# Editing a nanobody against an EthD domain-containing protein

Target, an EthD domain-containing protein: MTTMLALFRRPEGGAEALATFERRYAEEHLPLIAATPGLRGVSVRGVTQALLGERDLFLVTAMEFDDRAALDAALASEEMRAASRNLREIAPGLTTLLVLEDVPEMDAAASPAVDTVQTTSKERP

Starting nanobody, numbered sequentially rather than by an antibody scheme: QLQLVESGGGLVQAGGSMRLSCAASRDIGRYIVGWHRQAPGKQRELVAKIFLSFTDYADSVKGRFTISRDNTKNTVYLQMNSLKVEDTAVYYCAARDIITGKTYWGQGTQVTVSS

Computed backbone of the complex, before any changes:
């Protein structure tokens, strides 16, 4: 599973600007996101309190894909390009996009010493 | 599937207050959640809706009703103040999944305002 995370800073202009952004996000942006090929899931979560660090963040969203290749294909799609253009209109300069992957763990089941001889072009075991 | 359960309805005298609750079976961050009502012989009408911090109200309830949400409980509330006999209706919670376009409805809760 590969995640694209979006962090949003508050638009300038107080409560009215925030409400306008949230309405356009729901009515314009999320439908474009929904059309993205390979999308497996979406979460949309509001920041209720910043305990430390960046204080302007107000919205965190995540898009889930099967793997990095699926995410890369989505990023190249016209659907994601349309979503990107819309985002620049409704939240200019306010978004940070991050690609997240799990930090690899070391475990015995992943040992490179396991050998399956004879059926493919695999390296030795 | 998302399930919605309304509670808090009942009988109240005009001028009184009542709070309705809509508990969702899962996270509702990507849903537009609203309260609708249907009085006998009338069409169902939107009363209030909420998405993140954005709220909107029917003109007939502005200043008297407040919609809010508690994301930690997956619950949306409708605080109804200065109730009028005209507010008597079955109140339904509805949630529209913005990603799929599907709307989920609760079973409704009766609010009766007596004079």
């Amino acid at each position: 599973m590969t995640t694209m995370l979006a962090l949003f800073r508050r638009p300038e202009g107080g409560a009215e600007a925030l409400a306008t952004f949230e309405r356009r996000y729901a009515e314009e942006h999320l439908p474009l996101i929904a059309a993205t090929p390979g999308l497996r899931g979406v979460s949309v979560r509001g920041v209720t309190q910043a305990l430390l660090g960046e204080r302007d963040l107000f919205l965190v969203t995540a898009m889930e894909f099967d793997d990095r290749a699926a995410l890369d294909a989505a990023l190249a799609s016209e659907e994601m390009r349309a979503a990107s253009r819309n985002l620049r209109e409704i939240a200019p300069g306010l978004t940070t996009l991050l690609v997240l992957e799990d930090v690899p763990e070391m475990d015995a089941a992943a040992s490179p010493a396991v050998d399956t001889v004879q059926t493919t072009s695999k390296e030795r075991p | 599937q998302l399930q919605l359960v309304e509670s808090g309805g009942g009988l109240v005298q005009a001028g009184g207050s009542m709070r309705l609750s809509c508990a969702a079976s899962r996270d509702i961050g990507r849903y537009i959640v609203g309260w609708h009502r249907q009085a006998p012989g009338k069409q169902r009408e939107l009363v209030a809706k909420i998405f993140l911090s954005f709220t909107d109200y029917a003109d007939s309830v502005k200043g008297r009703f407040t919609i809010s949400r508690d994301n930690t409980k997956n619950t949306v509330y409708l605080q109804m103040n200065s109730l009028k006999v005209e507010d008597t209706a079955v109140y339904y919670c509805a949630a529209r999944d913005i990603i799929t376009g599907k709307t989920y409805w609760g079973q409704g809760t009766q609010v009766t305002v007596s004079s």

All structures and binding effects here are model predictions, and experiments might show something different.

## 1. I98L

The binder's I98, in CDR3, rests against the target's helical residues A26 and L30. I98L is predicted to be strongly beneficial, and this variant becomes the incumbent, the design on which further edits are made. Leucine touches the same residues, so the contacts alone do not explain the gain. Moving the side-chain branch away from the backbone may ease the fit.

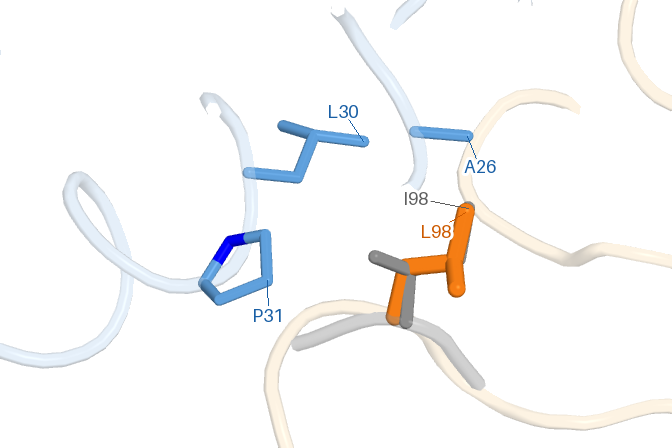
I98L beside target A26, L30 and P31, with the old side chain gray, the new one orange and target residues blue. Each close-up shows one of several predicted models, with close polar atoms joined by dashes; the text follows the consensus of the predictions, so the two can differ.

## 2. F51Y

F51Y adds a hydroxyl to a CDR2 ring that nestles among target E22, Y25, A26 and L30. The edit is computed to be highly unfavorable, and the incumbent stays. The variant cannot be placed reliably on the target. Possibly the site has neither room nor a hydrogen-bond partner for the hydroxyl.

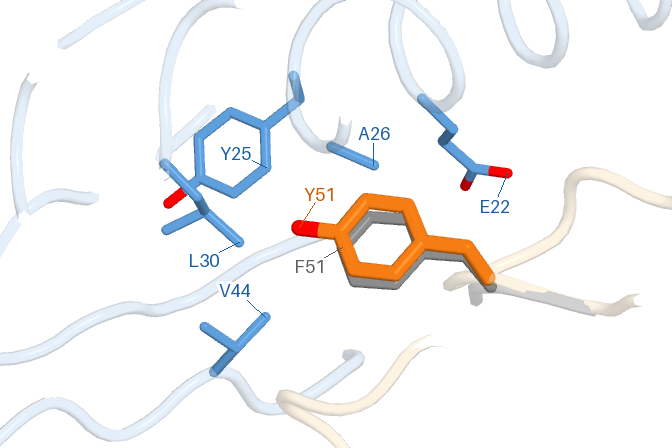
F51Y overlaid on the incumbent's pose, with target E22, Y25, A26 and L30.

## 3. L52K and L98P

L52K puts a charge on a CDR2 residue touching target E22 and L59, while L98P replaces the leucine against target A26 and L30. The variant is a much poorer predicted binder and is set aside. Its binding geometry is uncertain. Lysine may be costly to bury and proline may distort CDR3, but their effects cannot be separated.

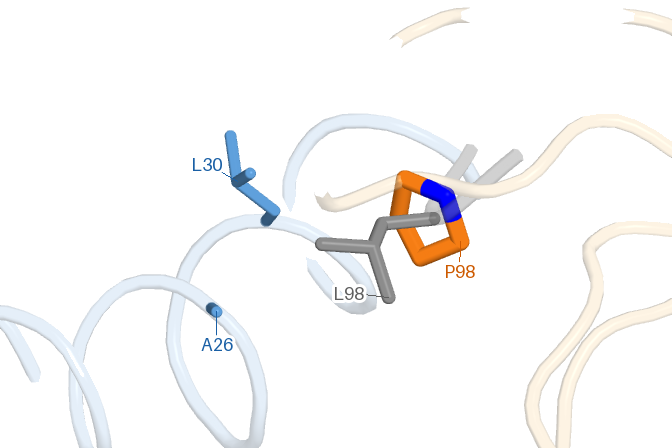
L98P with target A26 and L30.

## 4. R30D and F51L

R30D reverses the charge of a CDR1 arginine that hydrogen-bonds to the target's V42 backbone and lies against V42 and V44. F51L removes the ring beside target Y25 and its neighbors. Together they are predicted to be strongly deleterious, and neither is kept. No dependable pose emerges, perhaps because both loops lose an anchor.

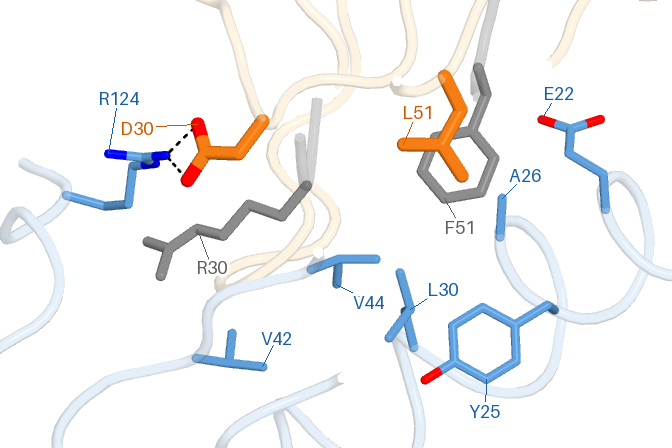
F51L and R30D with target E22, Y25, A26, L30, V42 and V44.

## 5. F51D

F51D substitutes a short acid for the ring contacting target E22, Y25, A26 and L30. It is computed to be very unfavorable and is dropped. The new contacts are unresolved, but aspartate would probably sacrifice nonpolar packing and bring negative charge close to target E22.

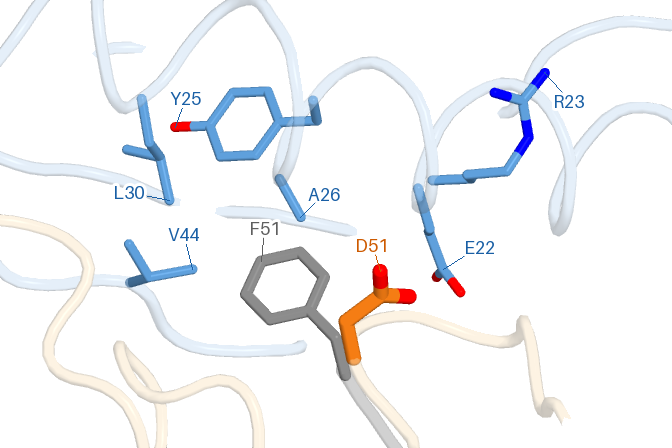
F51D superimposed on the incumbent's pose, near target E22, Y25, A26 and L30.

## 6. F54Y and L98K

F54Y adds a hydroxyl to a CDR2 residue that leans on target A19 and R23 and hydrogen-bonds through its backbone to target E22. L98K introduces a positive charge beside target A26 and L30. This variant is a better predicted binder, and both edits pass into the new incumbent.

Y54 preserves the phenylalanine's contacts. K98 forms a salt bridge with target E27 and lies along target L30 and P31. Elsewhere, binder K49 also pairs with E27, and binder I32 meets target A26. Lysine plausibly suits this spot because its hydrocarbon stem covers nonpolar surface while its tip reaches the acid, although neither edit can be credited alone.

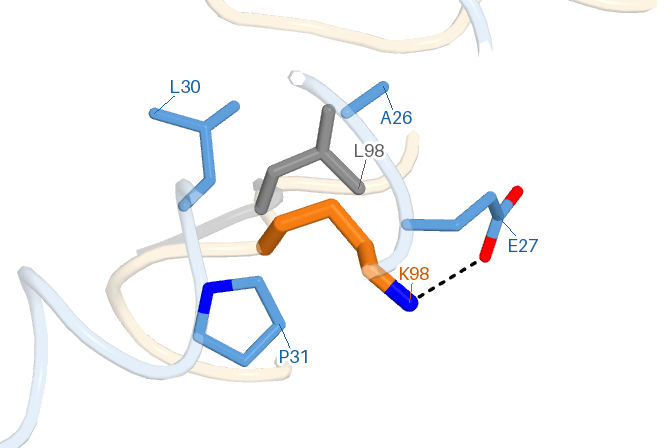
L98K with target A26, E27, L30 and P31.

## 7. K98F

K98F puts an aromatic ring in place of the lysine that pairs with target E27 and touches L30 and P31. The edit is predicted to be highly deleterious, so lysine stays. Phenylalanine contacts target A26 and P31, giving up both the salt bridge and L30. Charge and fit appear to matter more here than hydrophobic bulk.

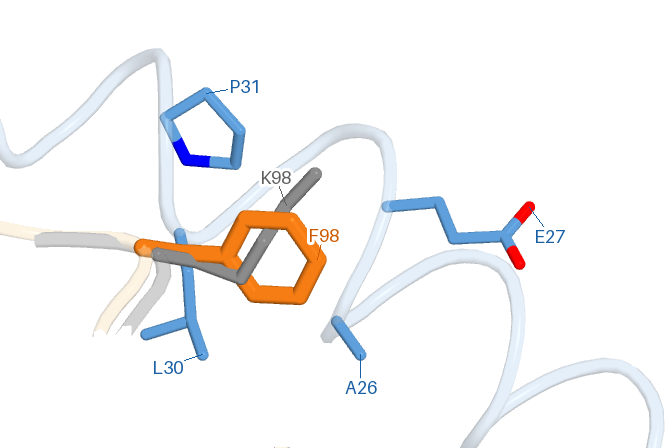
K98F beside target A26, E27, L30 and P31.

## 8. Y54R

Binder Y54 covers target A19 and R23, with its backbone bonded to target E22. Y54R yields a far poorer predicted binder and is discarded. The arginine retains the backbone bond and adds a hydrogen bond to the target's A19 backbone, but it sits against the like-charged R23. Binder K49 also loses its salt bridge to target E27. Repulsion and this loss probably outweigh the added bond.

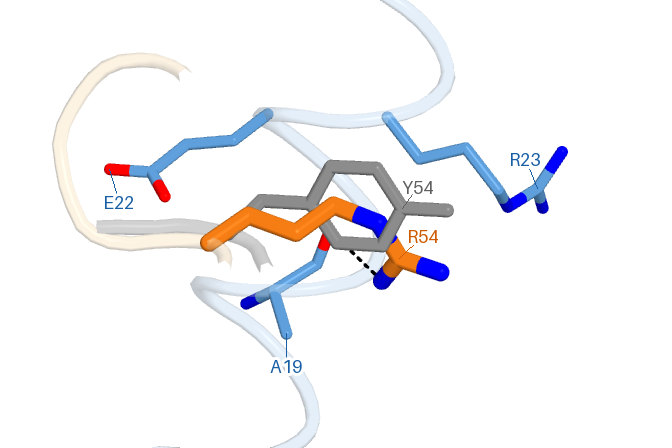
Y54R with target A19, E22 and R23.

## 9. R30D

R30D, now alone, replaces the arginine that bonds to the target's V42 backbone and touches V44. It is computed to be strongly unfavorable and is not adopted. There is no trustworthy pose to inspect, though aspartate probably lacks the reach and hydrogen-bond donors this contact needs.

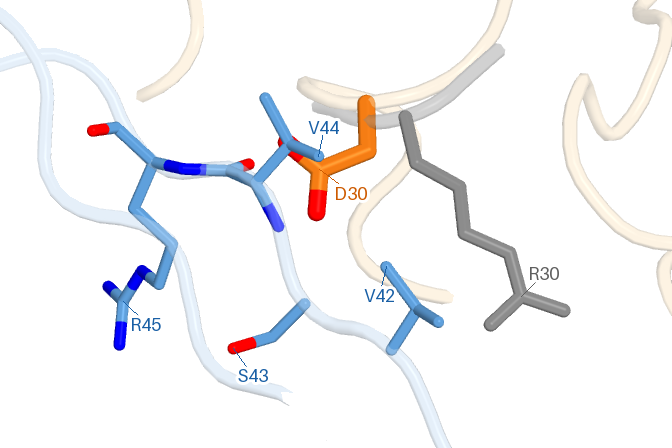
R30D laid onto the incumbent's pose, with target V42, S43, V44 and R45.

## 10. G29H and R30Q

G29H enlarges a CDR1 glycine that only grazes target V44, and R30Q shortens and neutralizes the residue bonded to the target's V42 backbone. The pair is predicted to be severely deleterious, leaving the incumbent unchanged. Histidine merely brushes target V44 and G46, while glutamine touches V44 without the hydrogen bond. Losing that bond is a plausible cause, though histidine may contribute.

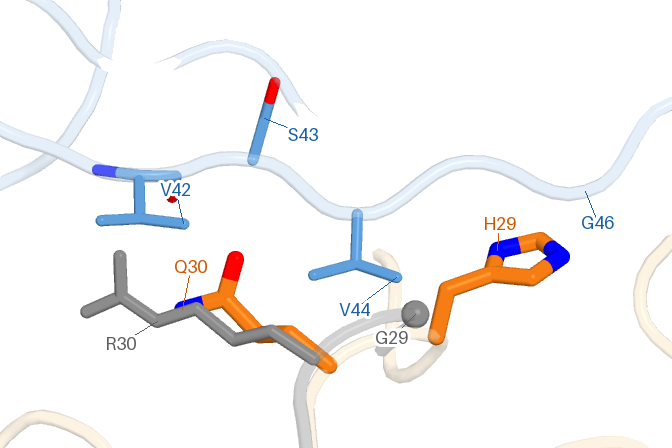
R30Q and G29H with target V42, S43, V44 and G46.

## 11. F51M

F51M offers a flexible nonpolar chain in place of the ring spanning target E22, Y25, A26 and L30. The result is a much poorer predicted binder, and F51 remains. Methionine reaches only target A26, suggesting that hydrophobicity is insufficient without the ring's broad, flat shape.

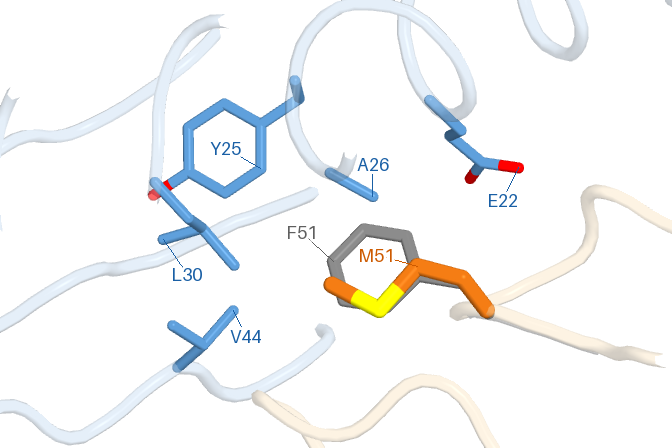
F51M among target E22, Y25, A26 and L30.

## 12. I99W

The binder's I99, in CDR3, fits between the target's helical L30 and A34 and its strand residue V42. I99W is computed to be very unfavorable and is left behind. The variant's placement is unclear, but tryptophan is probably too large for this hydrophobic niche.

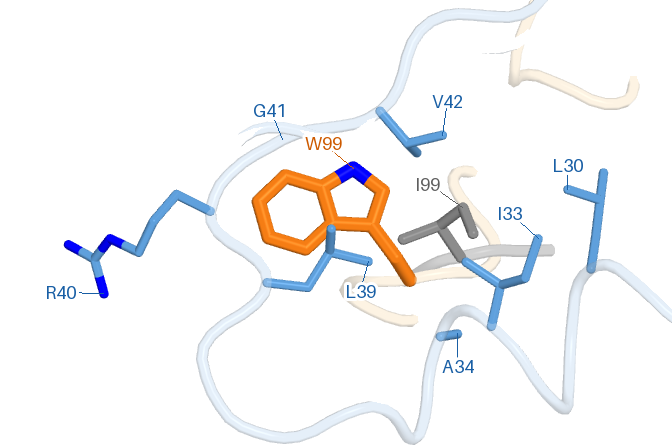
I99W with target L30, I33, A34 and V42.

## 13. S53Y

Binder S53, in CDR2, hydrogen-bonds to target E22 through both its backbone and its hydroxyl. S53Y is predicted to be deleterious, so serine is retained. Tyrosine keeps the backbone bond and rests against E22, but the side-chain bond disappears. Its hydroxyl likely sits too far out to substitute for serine's.

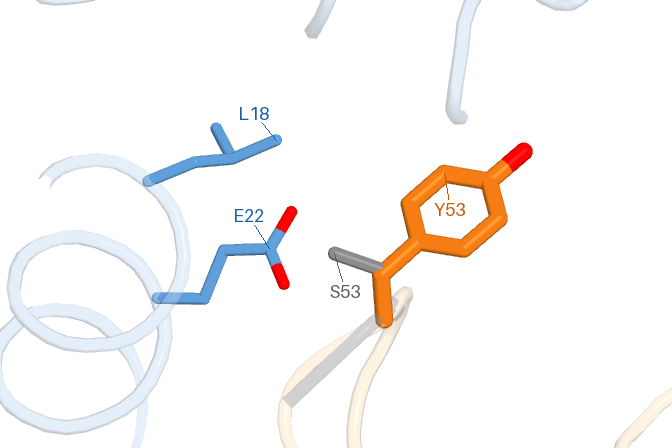
S53Y with target L18 and E22.

## 14. G29E and S53Q

G29E adds an acid where glycine skims target V44, and S53Q lengthens the side chain bonded to target E22. This much poorer predicted binder does not replace the incumbent. Its contacts cannot be assigned with confidence. Reduced CDR1 flexibility, disrupted bonding to E22, or both could be responsible.

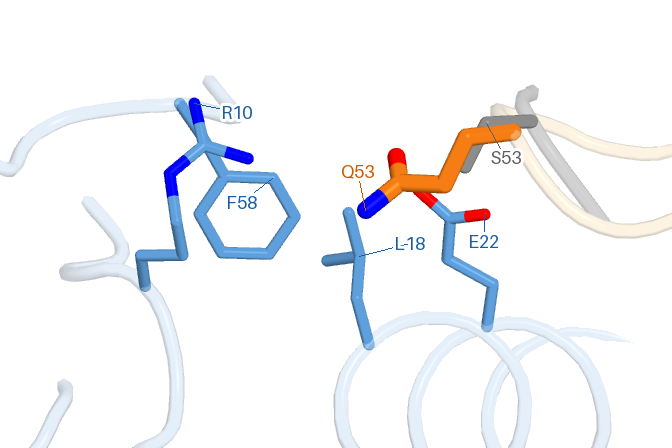
S53Q overlaid on the incumbent's pose, with target R10, L18, E22 and F58.

## 15. F51T

F51T exchanges the ring against target E22, Y25, A26 and L30 for a small, branched, polar side chain. It is computed to be highly unfavorable and is dropped. No reliable binding arrangement is found, and threonine presumably leaves much of the ring's space empty.

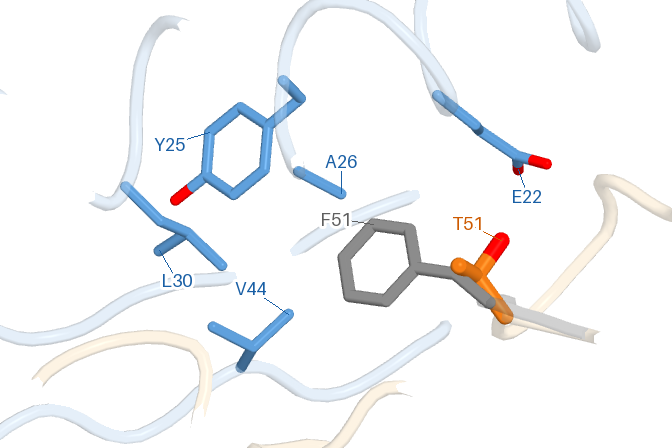
F51T superimposed on the incumbent's pose, beside target E22, Y25, A26 and L30.

## 16. F51L and L52V

F51L shrinks the residue against target E22, Y25, A26 and L30, and L52V shortens its neighbor against target E22 and L59. The combination is predicted to be strongly deleterious, and the incumbent stands. The pose is too uncertain to interpret. Both side chains remain nonpolar, so lost volume or altered shape at either position is a likely cause.

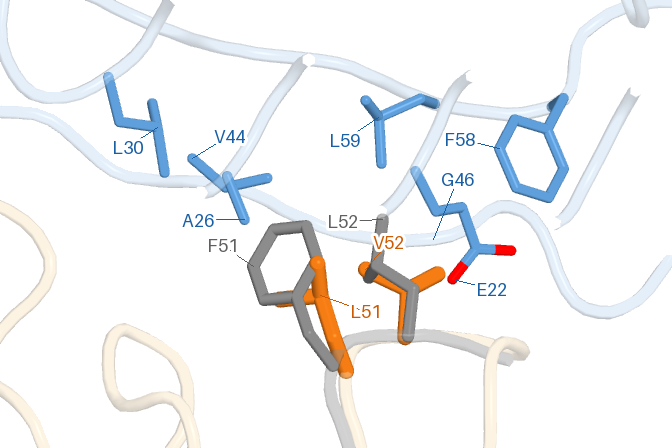
F51L and L52V with target E22, A26, L30, V44 and L59.

## 17. Y54I

Y54I places a branched aliphatic chain where tyrosine contacts target A19 and R23 and makes a backbone bond to E22. The edit is computed to be unfavorable, and tyrosine stays. Isoleucine touches all of these residues but loses the hydrogen bond. Binder D56 gains a salt bridge with target R23, while binder I32 and K49 lose their contacts with target A26 and E27, respectively. An aromatic ring here may help seat the wider interface.

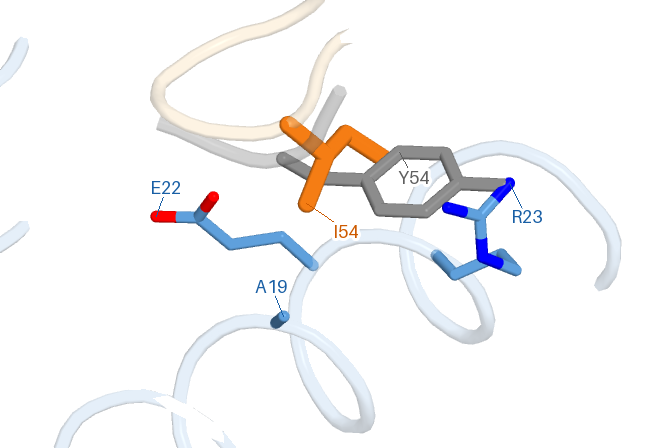
Y54I beside target A19, E22 and R23.

## 18. R30Q

R30Q replaces the arginine contacting target V44 and the V42 backbone, this time with binder G29 intact. The variant is a far poorer predicted binder and is not kept. Glutamine again touches V44 without bonding to V42. This edit is thus enough for a large predicted loss, probably because the site needs arginine's reach and charged, hydrogen-donating tip.

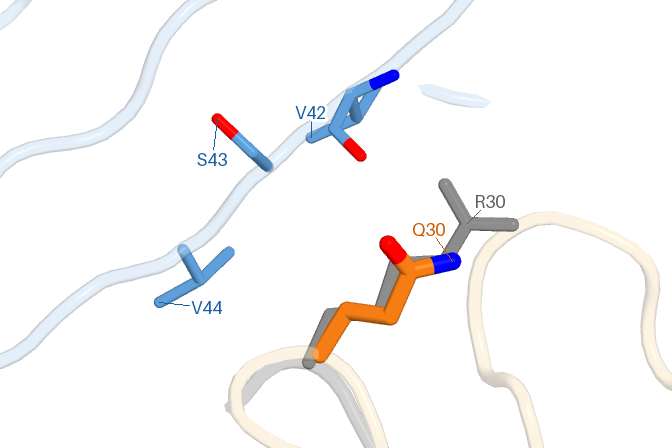
R30Q with target V42, S43 and V44.

## 19. F51W and I99F

F51W enlarges the ring against target E22, Y25, A26 and L30, while I99F adds bulk against target L30, A34 and V42. Together they are computed to be strongly unfavorable, and neither is carried forward. The modelled complex is unreliable. Crowding around L30, which both positions touch, is possible, but neither edit is isolated.

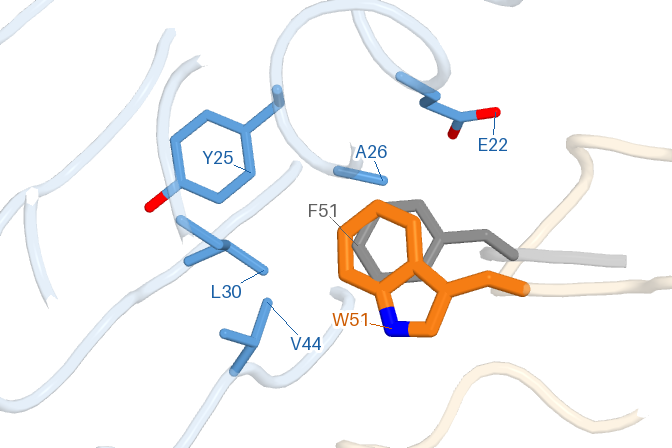
F51W with target E22, Y25, A26 and L30.

## The final design and what the target wants

The best design overall is variant 6: QLQLVESGGGLVQAGGSMRLSCAASRDIGRYIVGWHRQAPGKQRELVAKIFLSYTDYADSVKGRFTISRDNTKNTVYLQMNSLKVEDTAVYYCAARDKITGKTYWGQGTQVTVSS

It differs from the start by F54Y and I98K and is a far better predicted binder, with a confidently modelled interface.

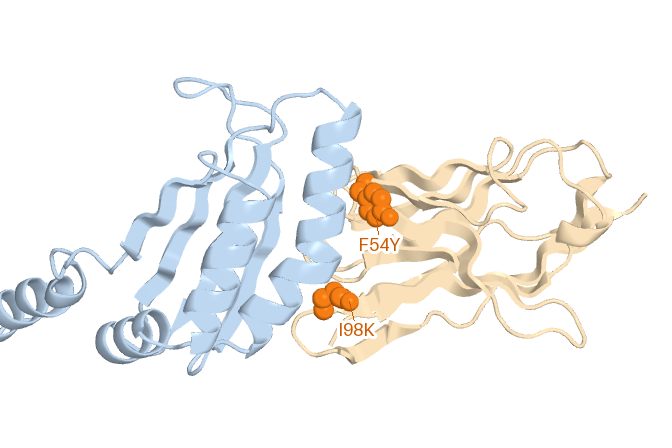
The final complex, with the target pale blue, the binder pale orange and the side chains from F54Y and I98K as orange spheres.

The predictions favor a binder that fits closely along the target's helical surface from A19 to A34 and reaches the neighboring strand. Its nonpolar center is phenylalanine at binder position 51, for which no tested replacement is tolerated, and a compact hydrophobic residue, isoleucine, at 99. Leucine at 52 extends this patch, although it is only varied alongside other edits. An uncharged aromatic ring is preferred at 54.

Around that center, the predictions favor polar side chains of suitable length: arginine at binder position 30 for the target's V42 backbone, serine at 53 for target E22, and lysine at 98, joined by binder K49, for target E27.

They argue against shrinking or adding polarity to binder F51, shortening R30, putting a positive charge at 54 beside target R23, and replacing binder S53, K98 or I99 with bulky aromatic residues.